Substitutions in an antibody Fv against a Eubacteriales acetyltransferase family protein

Target sequence: MEYFKNGSLNDLEELQKISQTAYVEAFSDLLNKDDVKEYIMSKYSLDNLKKEFEDMTNHFLLFYVGDKAVGYIKYILKLNSLEIDRLYMLKSYKAMGVGTKFMNKVEYFAKLNEKNALTLGVLEINKPAISFYEKRGFIQYSREAVFIGKTLYPLQLMKKELT

Starting Fv sequence: VH: EVQLVQSGAEVKKPGSSVKVSCKASGYTATYYVYSWVRQAPGQGLEWMGEIIVVYDEAYYAQKFQGRVTITADESTSTAYMELSSLRSEDTAVYYCARKDLKPNEEKHYWGQGTLVTVSS VL: NFMLTQPHSVSESPGKTVTISCTRSSGSIGSSFVQWYQQRPGSAPTTVIYRNSKRPSGVPDRFSGSIDSSSNSASLTISGLKTEDEADYYCQSFDESLFSHVFGGGTKLTVL

Co-folded model of the target and the binder:
Amino acid sequence: MEYFKNGSLNDLEELQKISQTAYVEAFSDLLNKDDVKEYIMSKYSLDNLKKEFEDMTNHFLLFYVGDKAVGYIKYILKLNSLEIDRLYMLKSYKAMGVGTKFMNKVEYFAKLNEKNALTLGVLEINKPAISFYEKRGFIQYSREAVFIGKTLYPLQLMKKELT
Amino acid sequence: EVQLVQSGAEVKKPGSSVKVSCKASGYTATYYVYSWVRQAPGQGLEWMGEIIVVYDEAYYAQKFQGRVTITADESTSTAYMELSSLRSEDTAVYYCARKDLKPNEEKHYWGQGTLVTVSS
Amino acid sequence: NFMLTQPHSVSESPGKTVTISCTRSSGSIGSSFVQWYQQRPGSAPTTVIYRNSKRPSGVPDRFSGSIDSSSNSASLTISGLKTEDEADYYCQSFDESLFSHVFGGGTKLTVL
Repeated sequence: MEYFKNGSLNDLEELQKISQTAYVEAFSDLLNKDDVKEYIMSKYSLDNLKKEFEDMTNHFLLFYVGDKAVGYIKYILKLNSLEIDRLYMLKSYKAMGVGTKFMNKVEYFAKLNEKNALTLGVLEINKPAISFYEKRGFIQYSREAVFIGKTLYPLQLMKKELT
Repeated sequence: EVQLVQSGAEVKKPGSSVKVSCKASGYTATYYVYSWVRQAPGQGLEWMGEIIVVYDEAYYAQKFQGRVTITADESTSTAYMELSSLRSEDTAVYYCARKDLKPNEEKHYWGQGTLVTVSS
Repeated sequence: NFMLTQPHSVSESPGKTVTISCTRSSGSIGSSFVQWYQQRPGSAPTTVIYRNSKRPSGVPDRFSGSIDSSSNSASLTISGLKTEDEADYYCQSFDESLFSHVFGGGTKLTVL
């Protein structure tokens, strides 16, 4: 009943729903609500998601429970690394260890494609996510900032060397 | 160098199960995968599934989902493939293969194969 | 959900060069690395090419692998053909959509 499925253009509305729901669930109490609303309406518009699918370096993997998609990972193949761009799970499904399964699959795929590292960016305020990545061997190597709506937030850049 | 030695040939009745072992000797790698590949008489190679040992996570070809179980025991350096609800078309040589995934290099090893005959 | 198609058989004389093709039915051949395996009669397979073009230790450099995006195929090329090269050859690639490995149907190489 539980299974993974690669994303396709037929999944755009499902991806939008998961992205917007999971983002609100994770950040509605941490970030300005108007900024969150502006961000998710722009970033996860169907038009923007379609453009992401048209870029062949973008990969989407969904997780299903029955007929319901409850999470996904978006990752990007780069020349020497694999970048994890998004990892979303609906709140009620986070305790199932699916995040670990996403990461294991992506790490294996990276190794199959001769990538030297996994990379990602995570908002500094998102302490649970940072802890999750640290437990998996990611280390901060740099720091940037990103706008969420009208507000600028610190972003940690993290890397796991694949040796 | 790693050597893979598989368990001996088996004759099974339809509806039973078989469990084939694959014992590795030699150097132990940190990140490695055991795959199981079968070959029916006169036919090509068919991937059945694999286990990523460090995660203890197995992945299966859709055709075998629900009938095959792949496991590994790191303490004995042994991988196992169990195929249930056997039928005559499961008669084949079953190979284990191992990939050690290293920076800029892969090491590939193949077992000698195990003939499983399913007959009444 | 892709298939890998190989010619059923190829033949060539000792000392000559043979090329075995492996055509991917959907998606790009470049999306995943291609491996090549050799299987002599009565023997287990051995890996002769991995990651499109790399040779494991002990495989002669007369074995080479390549990718051609225009034909959406991989090729195994064996130069300086020897009678010991007579075997079945299989290509293999990873299908991300199924998280599964896919084998080609195999090519019987005869050295006449």

The site is largely helical and centers on target Y108, which meets V33, E50, I52 and L101 of the heavy chain (HC) and F99 of the light chain (LC). The HC also reaches target N104, K105, E107 and K111, while the LC covers target F109 and L112 through E114.

All structures and binding effects described here are computed, not measured. Numbering is sequential along each chain and follows no antibody scheme. Each variant is made from, and compared with, the parent sequence, meaning the best design up to that point.

(1) Provided HC E50R is present, the Fv's hold on the target is predicted to loosen greatly. The glutamate lies against target Y108 and hydrogen-bonds to it. Arginine yields no reliable model of the complex, but a longer side chain that cannot accept a hydrogen bond is plausibly a poor partner for the tyrosine hydroxyl. The parent sequence is retained.

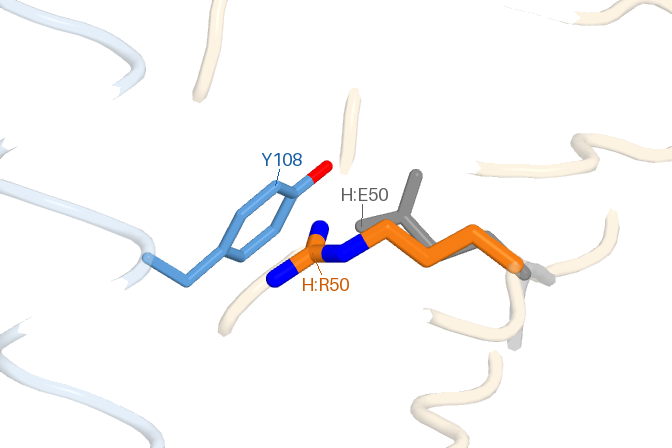
HC E50R is overlaid on the parent pose near target Y108, with the old side chain in gray, the new one in orange and the target in blue. Each close-up shows one of several predicted models, with close polar atoms joined by dashes; the description keeps to bonds found in a majority of the models.

(2) Binding is next assessed for HC Y31N, which is computed to bind far less strongly than the parent sequence. The tyrosine rests against target K111, and an aromatic ring is well suited to cover the aliphatic part of a lysine. The small, polar asparagine probably cannot do this, although its pose is too uncertain to inspect. Tyrosine stays.

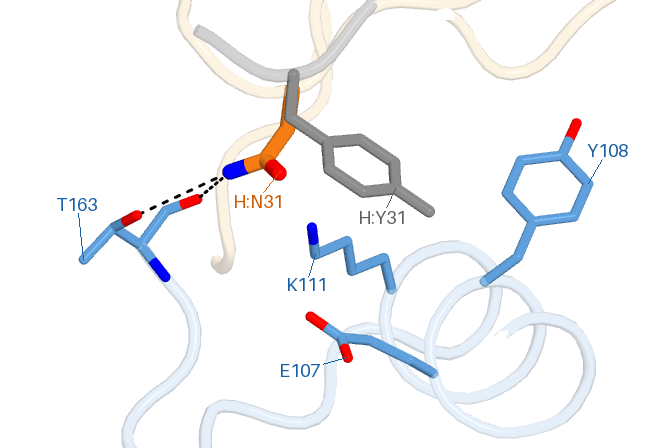
HC Y31N is shown with target E107, Y108, K111 and T163.

(3) The LC R51I variant should bind much less tightly than the parent sequence. The arginine lies along target E114, forms a salt bridge with it, and hydrogen-bonds to the backbone of target K111. The variant cannot be placed with confidence, but an isoleucine side chain can make neither polar interaction, which likely accounts for the loss. The substitution is not kept.

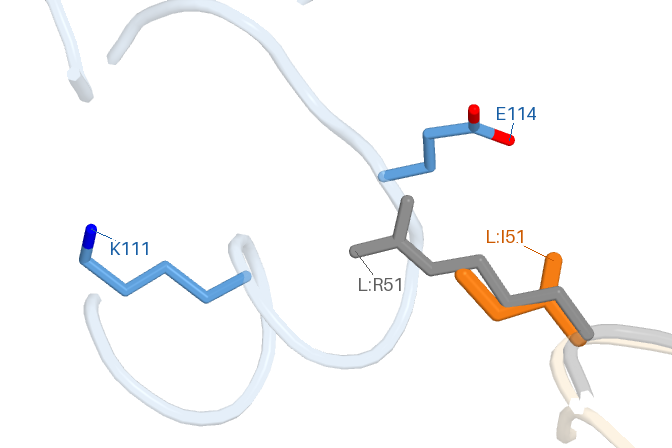
LC R51I is overlaid on the parent pose with target K111 and E114.

(4) If HC L101F is introduced, binding is expected to improve. Leucine and phenylalanine both contact target Y108 and K111, so the partners are unchanged. The broader, flat ring may fill the space beside the tyrosine and the lysine chain more completely. HC L101F enters the parent sequence.

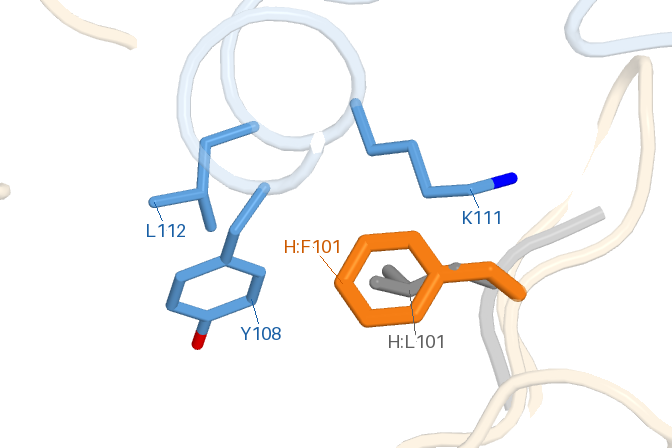
HC L101F is shown with target Y108, K111 and L112.

(5) For HC E57L, the prediction is much worse binding. The glutamate both touches target N104 and hydrogen-bonds to it, whereas leucine keeps the contact without the bond. This suggests that the position needs a polar partner for the amide, and a negative charge may also suit the nearby target K101 and K105. Glutamate is retained.

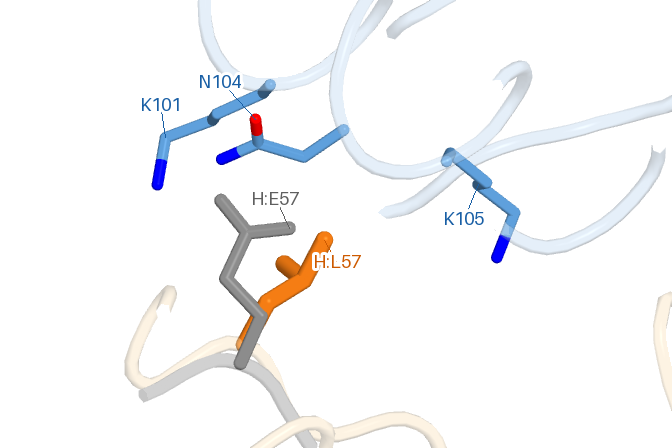
HC E57L is shown with target K101, N104 and K105.

(6) The HC Y59A variant probably binds far worse, according to the modelling. The tyrosine lies against target K105, a contact that a lone methyl group is unlikely to maintain. No dependable pose is available to confirm this explanation, and the parent sequence is unchanged.

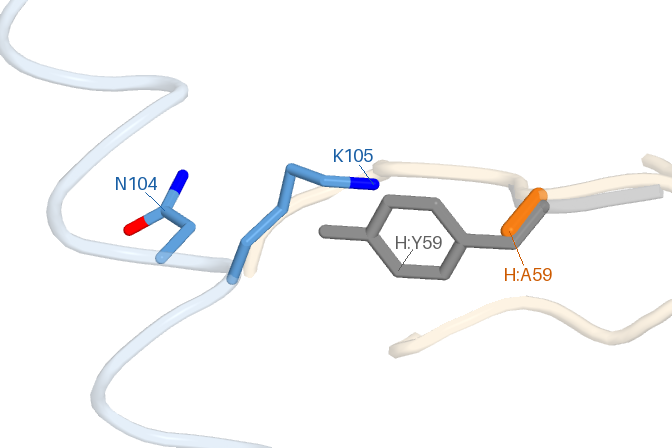
HC Y59A is overlaid on the parent pose with target N104 and K105.

(7) With LC F99N present, the hold on the target is expected to loosen sharply. The phenylalanine sits against target K105 and Y108, about one helical turn apart. The variant's binding mode is unresolved, but asparagine presumably offers too little nonpolar surface to span the pair. It is not carried forward.

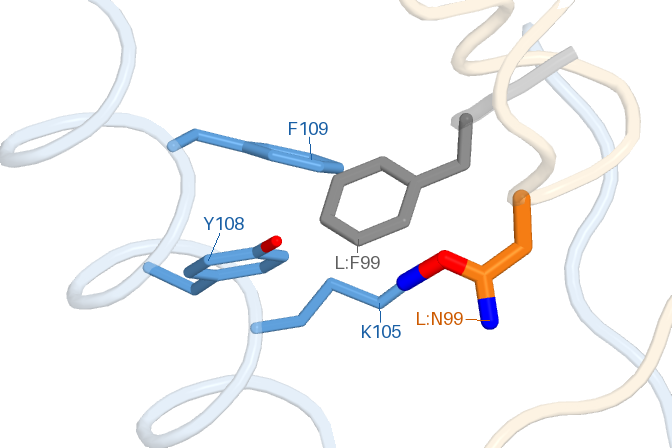
LC F99N is shown with target K105, Y108 and F109.

(8) When LC S32N is assessed, it is predicted to bind more strongly than the parent sequence. The serine has no persistent target contact, and the asparagine only grazes target F109. Elsewhere, HC Y55 gains a hydrogen bond to target K160, while LC E96 loses its packing against target H59 and its hydrogen bond to target Y75. These mixed changes may reflect a small shift of the Fv, but they do not clearly explain the gain. LC S32N joins HC L101F in the parent sequence.

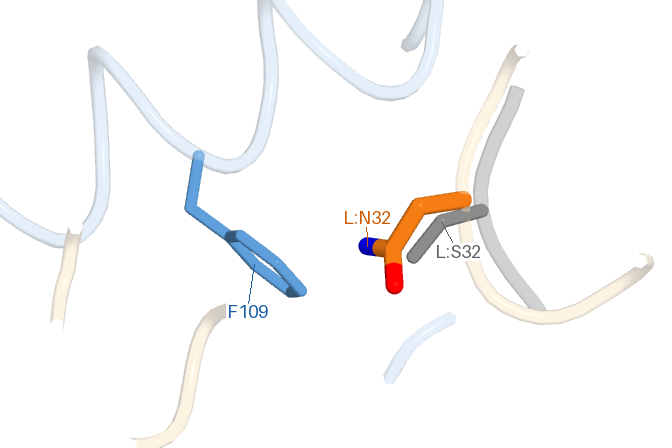
LC S32N is shown with target F109.

(9) The LC F99Y variant is expected to bind far less tightly than the parent sequence. Tyrosine adds only a hydroxyl to the ring that meets target K105 and Y108, yet no trustworthy complex results. Taken with LC F99N, this suggests a closely fitted nonpolar position with little tolerance for a polar group. Phenylalanine stays.

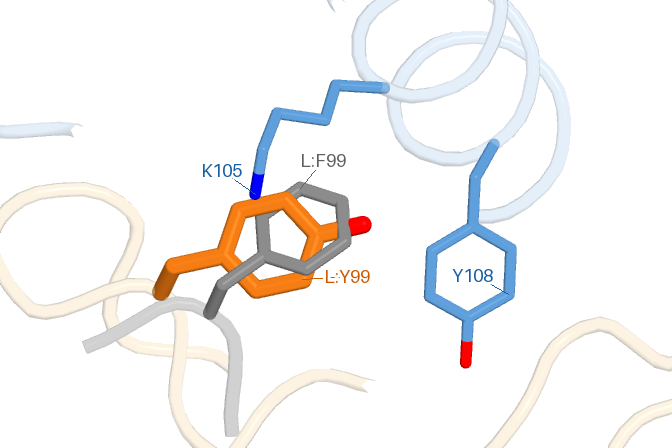
LC F99Y is shown with target K105 and Y108.

(10) If HC Y31W is introduced, modelled binding weakens greatly. Tryptophan preserves the contact with target K111 and adds one with target Y108. However, HC Y55 loses its packing against target E107 and its hydrogen bonds to target R136 and K160, so the larger ring may be accommodated at the expense of the neighboring loop. Since asparagine also fares poorly, tyrosine appears to be a suitable size here, and it is retained.

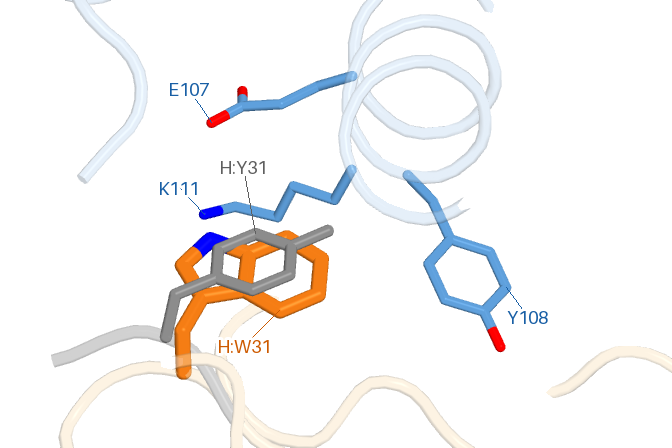
HC Y31W is shown with target E107, Y108 and K111.

(11) For LC S97G, the computed result is worse binding. Both residues make only marginal contact with target N6, but the variant loses the hydrogen bond from HC Y55 to target R136 and the contact of LC F33 with target L112. The effect therefore seems indirect, perhaps arising from the flexibility that glycine adds to CDR-L3. The parent sequence stands.

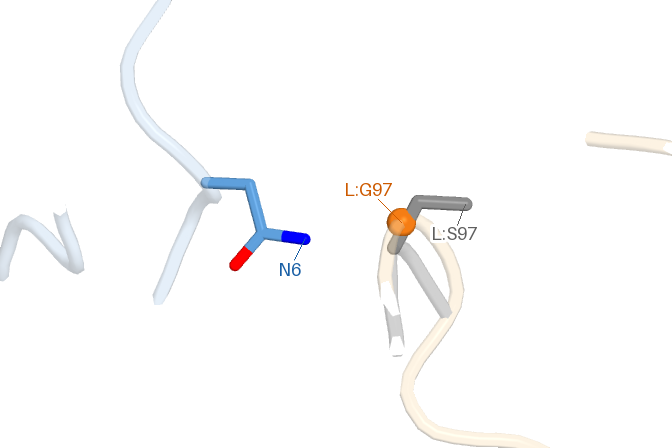
LC S97G is shown with target N6.

(12) The HC I52V variant probably binds better, judging by the prediction. Valine is one carbon smaller but still contacts target Y108. HC Y59 now reaches that tyrosine as well, while LC F33 loses contact with target L112. The smaller side chain may let CDR-H2 settle more closely around the target ring. HC I52V is added to the parent sequence.

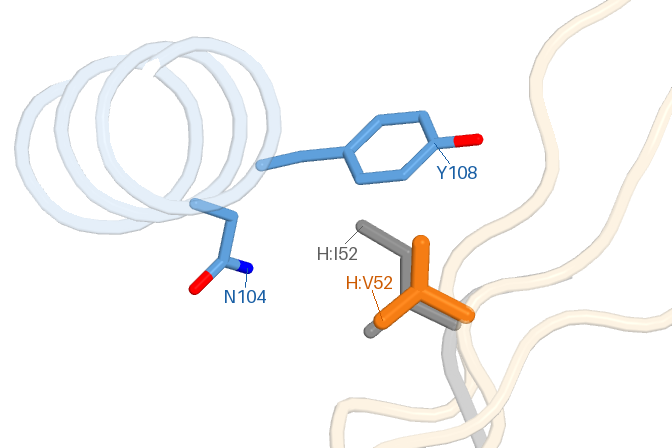
HC I52V is shown with target N104 and Y108.

(13) Provided LC F94P is present, the predicted hold on the target loosens greatly. The phenylalanine covers a hydrophobic patch formed by target F109 and L112. Proline removes the aromatic ring and may also distort CDR-L3, and without a credible pose these effects cannot be separated. The substitution is dropped.

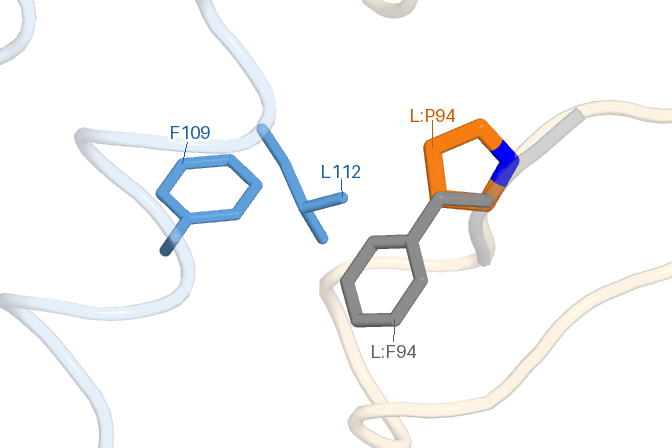
LC F94P is shown with target F109 and L112.

(14) On assessment, HC V33I is computed to bind much less strongly than the parent sequence. Isoleucine contacts target Y108 as valine does, and LC H101 gains a hydrogen bond to that residue. However, HC Y31 and HC F101 both lose their packing against it. The extra carbon likely crowds the pocket, at a cost that the new bond does not repay. Valine is retained.

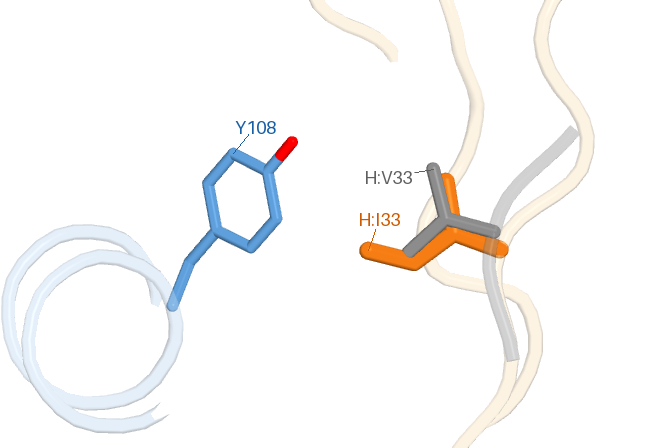
HC V33I is shown with target Y108.

The best design of the series carries HC I52V/L101F and LC S32N, and it is predicted to bind far better than the starting Fv, with a confidently modelled interface.

Final Fv sequence: VH: EVQLVQSGAEVKKPGSSVKVSCKASGYTATYYVYSWVRQAPGQGLEWMGEIVVVYDEAYYAQKFQGRVTITADESTSTAYMELSSLRSEDTAVYYCARKDFKPNEEKHYWGQGTLVTVSS VL: NFMLTQPHSVSESPGKTVTISCTRSSGSIGSNFVQWYQQRPGSAPTTVIYRNSKRPSGVPDRFSGSIDSSSNSASLTISGLKTEDEADYYCQSFDESLFSHVFGGGTKLTVL

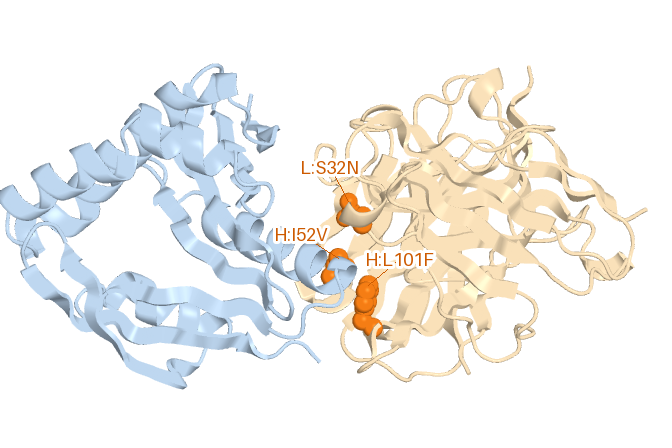
The final complex is shown with the target in pale blue, the Fv in pale orange, and the side chains of HC I52V/L101F and LC S32N as orange spheres.

The predictions favor a binder that encloses target Y108 closely, with compact valines at HC 33 and 52, a hydrogen-bonding glutamate at HC 50, tyrosines at HC 31 and 59, and phenylalanines at HC 101 and LC 99. These rings also cover target K105 and K111, while a phenylalanine at LC 94 covers target F109 and L112.

Around this core, the models favor complementary polar groups. LC R51 and LC K54 pair with target E114, HC E57 engages target K101 and N104, and HC Y55 hydrogen-bonds to target E107, R136 and K160, although LC 54 and HC 55 are not varied here. Asparagine is preferred to serine at LC 32, and serine to glycine at LC 97, despite little direct contact.

The predictions argue against replacing interface aromatics with small residues, and against removing or reversing the charges at HC 50, HC 57 and LC 51. Added bulk is favored at HC 101 but not at HC 31, HC 33 or LC 99, and at the last two a single extra carbon or hydroxyl is enough to weaken expected binding sharply.